Nanobody design against the Holliday junction resolvase RecU

The target was the Holliday junction resolvase RecU from Bacillales: MYKGRAIAFEAKSTENPTRFDLKNIAHHQLDYLEKAEKMGAICFFLIEFSKDKSVFAVPLSVIQSHIRMSHQPKGKKSIPRADFDIYGHLVDQTERAPVDYLIHR

The starting nanobody, numbered sequentially along the chain like the target, was: QVQLVESGGGLVQPGGRLRLSCAASGFTFSLAIMQWYRQSPGTERELVAAIMPRGDLTDYGDSVKGRFTISRDNAKTTVYLEMNSLKPEDTATYYCSALNRYGEYWGRGTQVTVSS

Computed backbone of the complex, before any changes:
């Protein structure tokens, strides 16, 4: 629990060094997180780029927005690796750091 | 701290136009996805429009596509909603929303009423 709210997340990994393909997100993962969010949980994805071992916390709402945008004629079916510097929070794996996403504004 | 302040709402006749503005502060605006949502009494909040940080990709709810236009001015940290051909069904409280790596932020809303 954080600030009286449950935490719910799904973990994903990709070996693609340049993008995260949105098809890697299963419907049941979205369903789980959306139900948790309705119950008041803080919801996010942990996405690893396995080639460089980087892990990003990305809010559920950001992922939902990208999926919705992917259905547009000019929409992308993936999130470029560089865009995780915009939409993700790099998880510090060398320190026992909490997910700063939970405490940062 | 994060602030999103909507303005430009009001009473307008069917077929009319309005331009909503949302002034943002307390976060890096140029890196945020900006959105407009609306909610009428007795209904769920629904997405009206969304725009990516660079302004290169937009999304619209089906009921407003072709009539509403979202835009942003990153230098003024402001997102806009141009509303044309307004209908009574567009009557709602309109909310500005920002998405970034830390989550989702909401404004207090501005009322739009379309009535003859």

Every structure here was predicted, and every statement about binding was inferred from those predictions, with nothing measured.

Round 1 made the CDR3 mutation Asn100→Gln, which the calculation strongly disfavored. Asn100 had only grazed the target's Pro59 and Val62, and with Gln the model could not place the binder reliably. Gln keeps the amide but adds a methylene, so even a small extension may have been hard to accommodate.

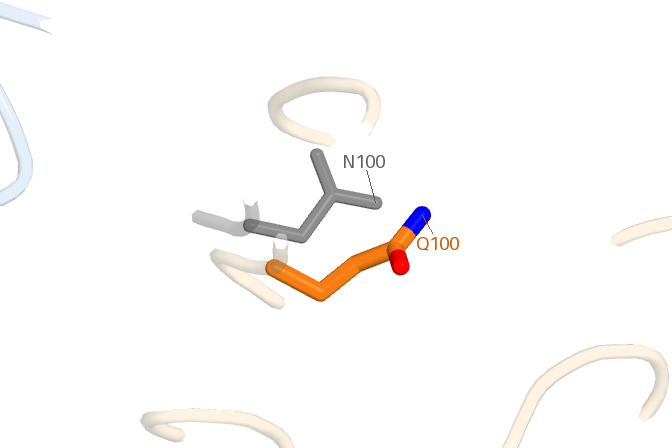
The Asn100→Gln site, with no target residue near enough to draw; close-ups show the old side chain in gray, the new one in orange and target residues in blue. These views use one predicted model apiece and draw its polar contacts as dashes; the text counts only contacts that most of the models share.

In round 2, Arg101→Tyr in CDR3 made the nanobody far less likely to bind, by the model. Arg101 had hydrogen-bonded to the backbone of the target's Asp85 and Gly88 while lying against Tyr87, Gly88 and His89. The variant had no dependable pose. A rigid phenol probably could not replace a flexible side chain that offers several hydrogen-bond donors to backbone carbonyls.

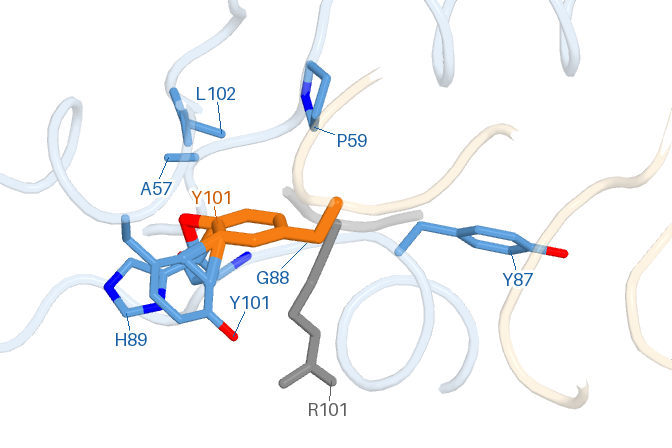
Arg101→Tyr, with target residues including Tyr87, Gly88 and His89.

Round 3 tried Arg101→Asp, and predicted binding fell sharply. The nanobody adopted a different pose, in which Asp101 sat against the target's like-charged Glu10 and made a backbone hydrogen bond with His28. A short carboxylate cannot donate to carbonyls, so both replacements suggested that the original site depended on the reach and donors of Arg.

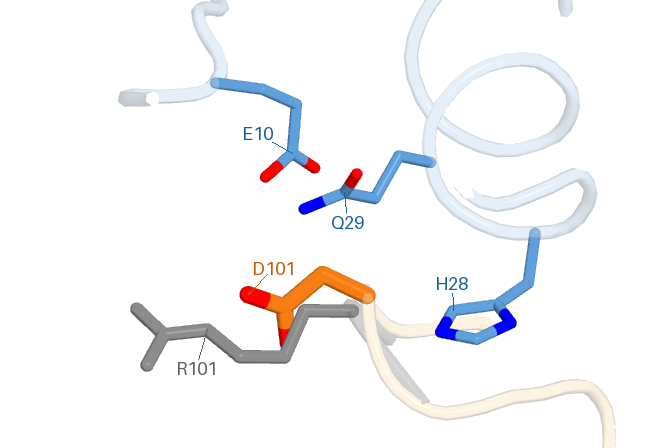
Arg101→Asp in superimposed models, with the target's Glu10, His28 and Gln29.

Round 4 introduced Glu104→Asp in CDR3 and was predicted to boost binding. Glu104 had been close to the target's Glu37, whereas Asp104 lightly brushed Ser61 and Arg105. The binder's Arg101 and Tyr102 gained contacts with the target's Tyr101, and Tyr102 formed a backbone hydrogen bond with the target's Arg105. Lost were the salt bridge from the binder's Asp59 to Arg68, Arg101's contact with His89 and Tyr102's with His104. The shorter acid plausibly eased repulsion and let the loop settle differently. This variant became the parent sequence.

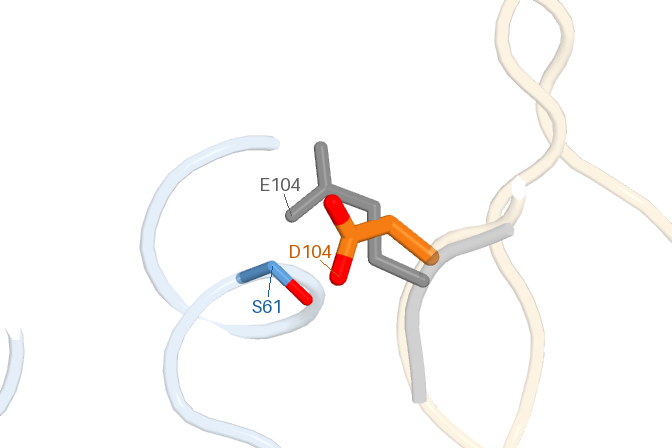
Glu104→Asp beside the target's Ser61.

The calculation heavily disfavored round 5's CDR3 mutation, Tyr102→Glu. The parent's Tyr102 rested against the target's Tyr101 and Arg105, with a backbone hydrogen bond to the latter, but the variant could not be positioned with confidence. Although Glu might have paired with Arg105, the ring's broad surface apparently mattered more than a complementary charge.

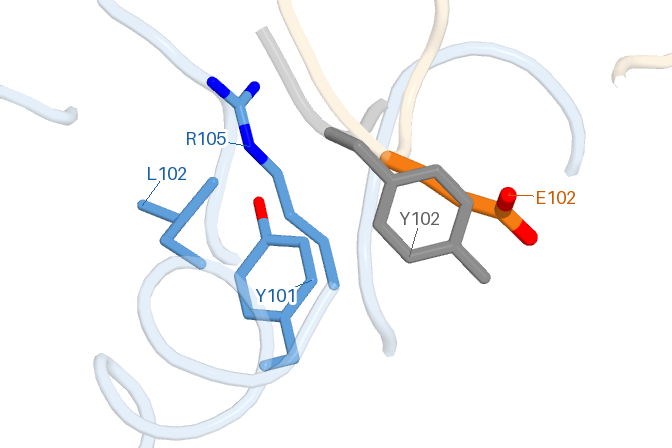
Tyr102→Glu overlaid on the parent's pose, with the target's Tyr101, Leu102 and Arg105.

Round 6 moved to CDR2 with Met52→Leu, which was predicted to diminish binding greatly. Met52 had touched both His66 and Met69 on a target helix, while Leu reached only Met69. The binder's Leu57 also lost Gln72 and Gly75, and the return of the Asp59 salt bridge to Arg68 did not compensate. The longer, unbranched Met seemed to fit this surface better than a branched residue of similar hydrophobicity.

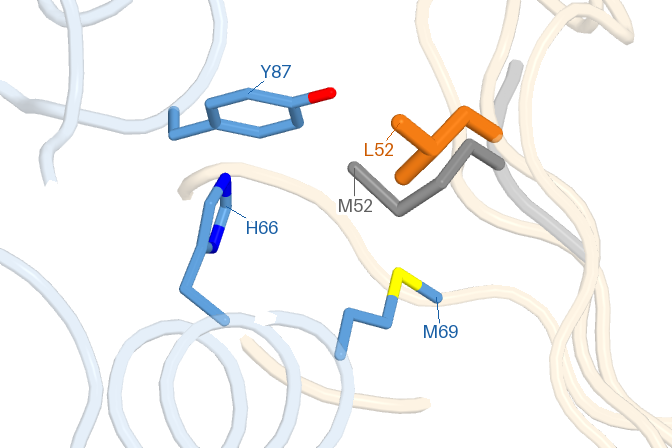
Met52→Leu with the target's His66, Met69 and Tyr87.

With Leu99→Arg in CDR3, round 7 produced a nanobody more likely to bind, by the model. Arg kept Leu's contacts with the target's Ser61 and Val62 and added hydrogen bonds to the Ser61 backbone and to Ser65. Elsewhere, the binder's Asp104 gained a hydrogen bond to Ser61 and Asp59 recovered its salt bridge to Arg68, while Gln35 lost its hydrogen bond to Arg68 and Leu57 its contact with Gln72. Arg likely suited this partly polar helix because its stem preserved the packing while its tip supplied donors. The mutation joined Asp104 in the parent sequence.

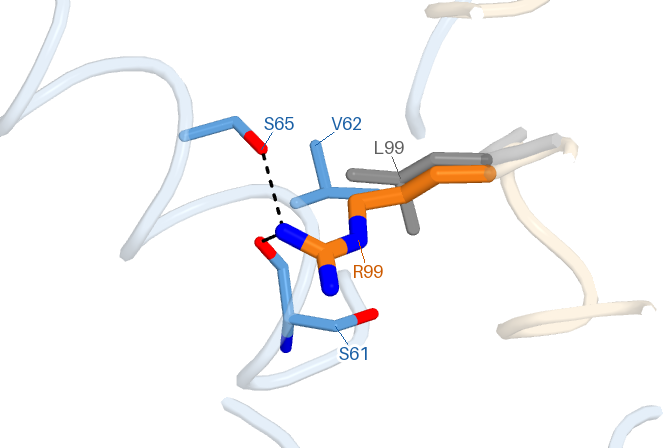
Leu99→Arg with the target's Ser61, Val62 and Ser65.

Round 8 tested Ala50→Phe in CDR2, and the calculation disfavored it. Ala50 had scarcely reached the target's Met69, whereas Phe lay against both Arg68 and Met69. The binder's Tyr60 gained a backbone hydrogen bond to Arg68, but Leu57 lost Gly75 and Asp59 lost Met69. The ring may have made its own contacts by displacing those of its neighbors.

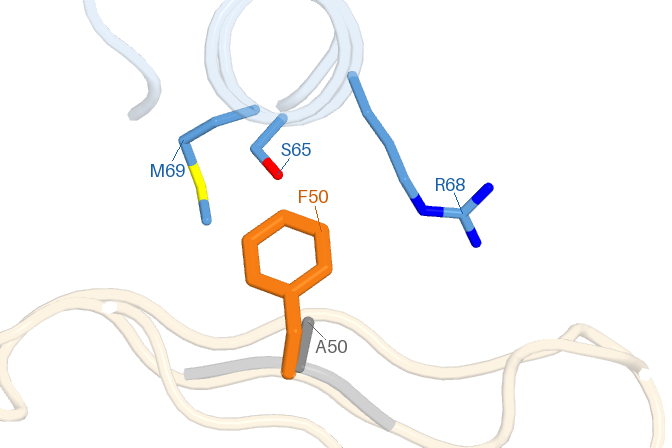
Ala50→Phe with the target's Ser65, Arg68 and Met69.

Round 9 repeated Asn100→Gln on the updated parent sequence, and it was again far less likely to bind, by the model. This time a pose was obtained, with Gln skimming the target's Pro59 and Val62 just as Asn had. The contacts did not explain the drop.

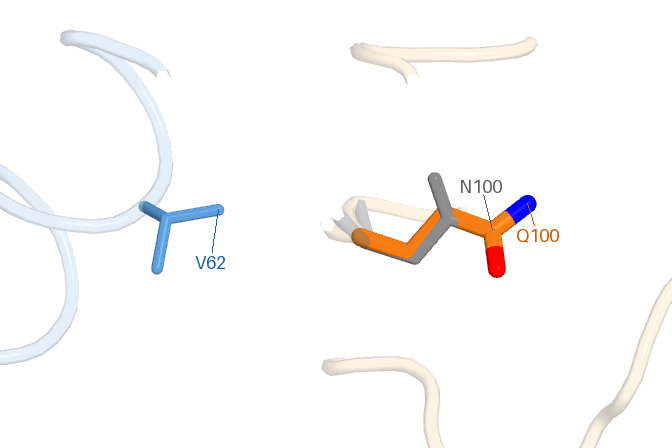
Asn100→Gln beside the target's Val62.

In round 10, the CDR2 mutation Leu57→Phe was predicted to diminish binding. Leu57 had bridged the target's helical Met69 and the loop residues Lys74 and Gly75. Phe kept the loop contacts and added Lys76 but left Met69, while the binder's Tyr60 gained a backbone hydrogen bond to Arg68. Contact with the hydrophobic Met69 was perhaps worth more than extra contact with a flexible lysine.

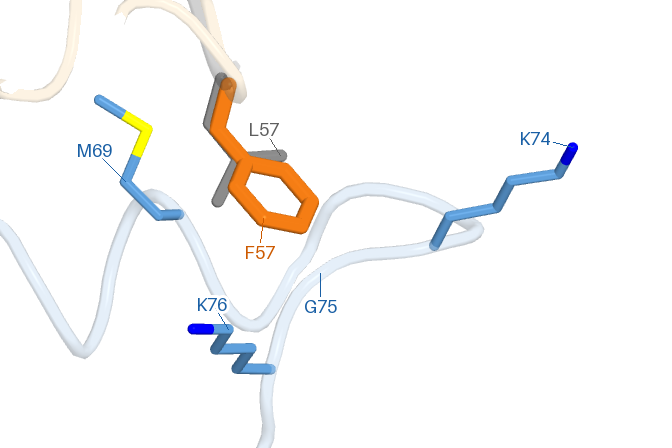
Leu57→Phe with the target's Met69, Lys74, Gly75 and Lys76.

Asn100→Leu, in round 11, was strongly disfavored by the calculation. Leu also made only glancing contact with the target's Pro59 and Val62. The binder's Asp59 gained contact with Gln72, but Arg101 lost a hydrogen bond to the Ile86 backbone and Asp104 lost its bond to Ser61. Since neither a longer amide nor a similarly sized hydrophobe could stand in, Asn100 may have helped shape CDR3 for its neighbors.

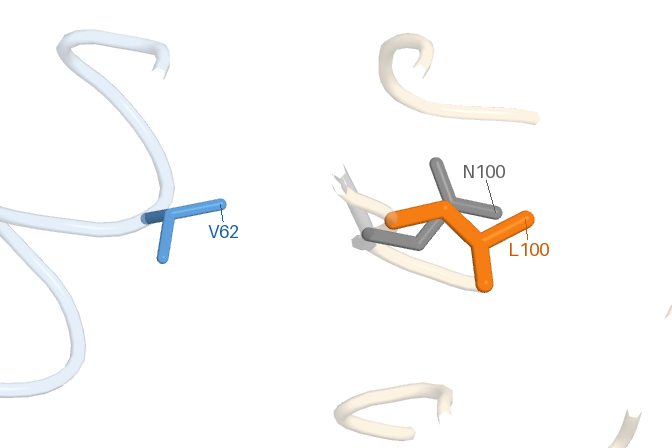
Asn100→Leu beside the target's Val62.

Round 12 made Arg54→Gln in CDR2, leaving predicted binding essentially unchanged. Neither residue held a consistent contact with the target, so the positive charge appeared to contribute little. The parent sequence kept Arg54.

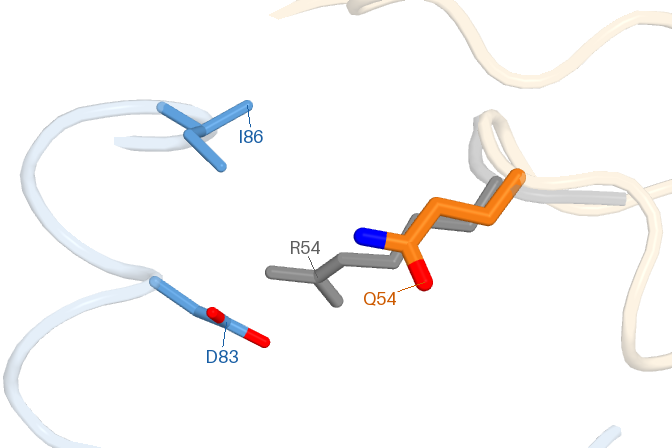
Arg54→Gln with the target's Asp83 and Ile86.

After Tyr105→Ser in CDR3, in round 13, the nanobody was about as likely to bind as before, by the model. Both side chains were at the fringe of the interface, just brushing the target's Arg105, which probably explained why this ring was dispensable. The mutation was not carried forward.

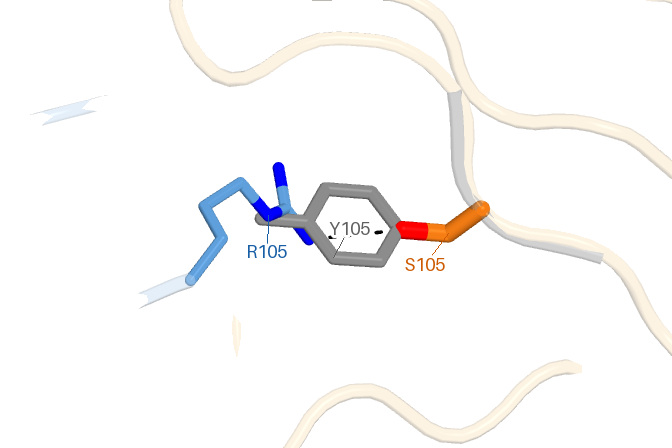
The binder's Tyr105→Ser beside the target's Arg105.

Round 14 tried Arg99→Phe and was predicted to diminish binding severely. Arg99 had combined contact with the target's Ser61 and Val62 with hydrogen bonds to Ser61 and Ser65, whereas the Phe variant gave no trustworthy pose. Because Leu had been accommodated without those bonds, the bulk and rigidity of the ring were likely part of the problem.

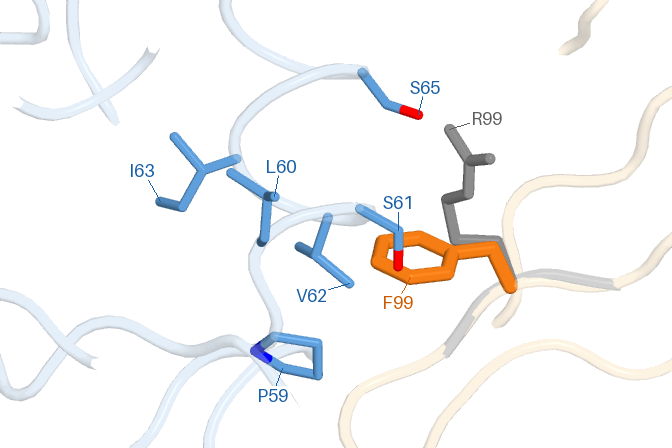
Arg99→Phe overlaid on the parent's pose, with target residues including Ser61, Val62 and Ser65.

The calculation also disfavored Arg99→Asp in round 15, though less heavily. Asp still touched the target's Ser61 and hydrogen-bonded to Ser65, but it lost Val62 and the bond to the Ser61 backbone. The binder's Asp104 slipped from a hydrogen bond with Ser61 to simple contact, while Ile33 gained Ser65 and Asp59 gained Gln72. A short polar residue seemed able to do only part of Arg's job.

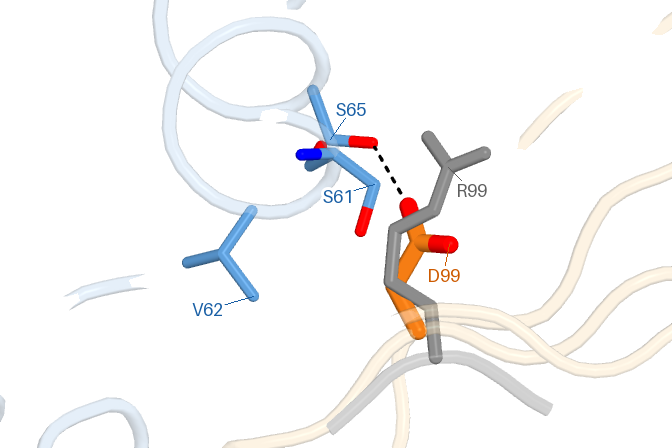
Arg99→Asp with the target's Ser61, Val62 and Ser65.

Round 16 restored the starting residue with Asp104→Glu, making the nanobody much less likely to bind, by the model. Asp104 had hydrogen-bonded to the target's Ser61 and, through a backbone bond, to Arg105. With Glu, the predicted pose became unreliable. The charge was the same, so this result and round 4 both pointed to side-chain length.

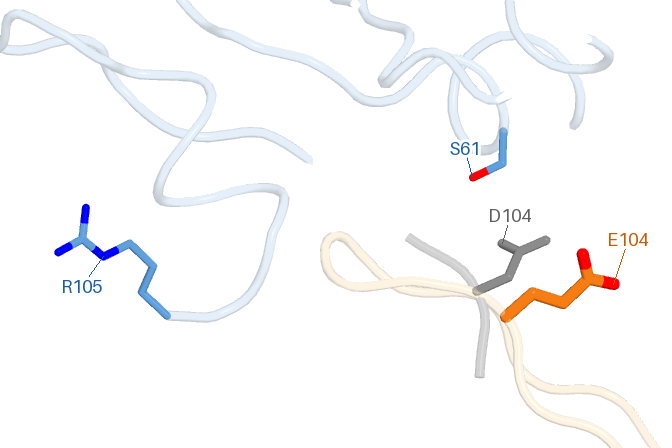
Asp104→Glu with the target's Ser61 and Arg105.

In round 17, Asp104→Leu was predicted to cause a large loss of binding. The model found no convincing placement for the variant. Leu branches like Asp but has no side-chain acceptor to offer the target's Ser61, suggesting that the position needed polarity as well as a short reach.

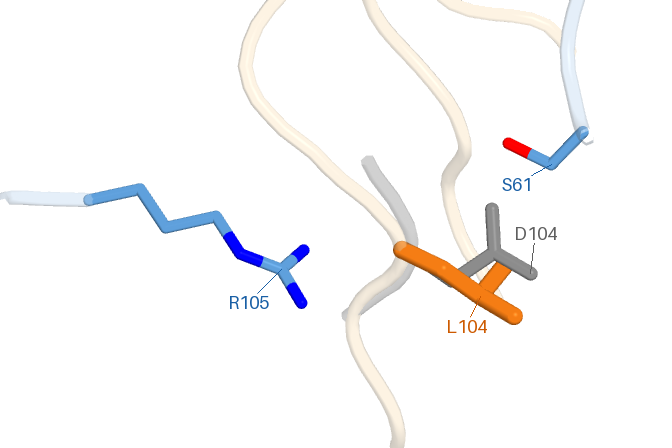
Asp104→Leu overlaid on the parent's pose, with the target's Ser61 and Arg105.

The best design was the parent sequence from round 7, carrying Glu104→Asp and Leu99→Arg. It had a confidently predicted interface and was far more likely to bind than the start, by the model. Its sequence was: QVQLVESGGGLVQPGGRLRLSCAASGFTFSLAIMQWYRQSPGTERELVAAIMPRGDLTDYGDSVKGRFTISRDNAKTTVYLEMNSLKPEDTATYYCSARNRYGDYWGRGTQVTVSS

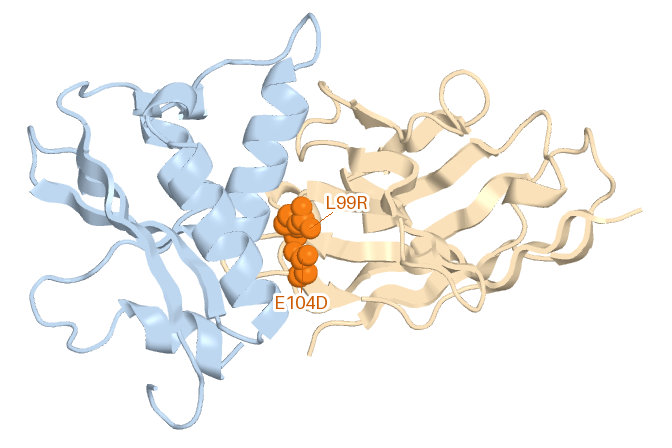
The final complex, with the target in pale blue, the binder in pale orange and the side chains that differ from the start as orange spheres.

On this target, the predictions favored a CDR3 with precisely placed polar groups. That meant Arg99 along the target's Ser61, Val62 and Ser65, Arg101 bonding to the backbone of Asp85, Ile86 and Gly88, Tyr102 against the target's Tyr101 and Arg105, and the short Asp104 at Ser61. Asn100 was preferred despite its minimal contact. In CDR2 they favored a small Ala50, a flexible Met52 against the target's His66 and Met69, and an aliphatic Leu57 spanning Met69 and the Lys74 loop. The binder's Leu31, Ile33 and Pro53 covered the target's Ile86 and Tyr87, and its Leu47 and Asp59 met Arg68, though none of these was varied. Binder positions 54 and 105 each tolerated the one mutation tried. The calculations argued against aromatic rings at binder positions 50, 57, 99 and 101, acids at 99, 101 and 102, Leu at 52, and Gln or Leu at 100, and they favored keeping 104 short and polar.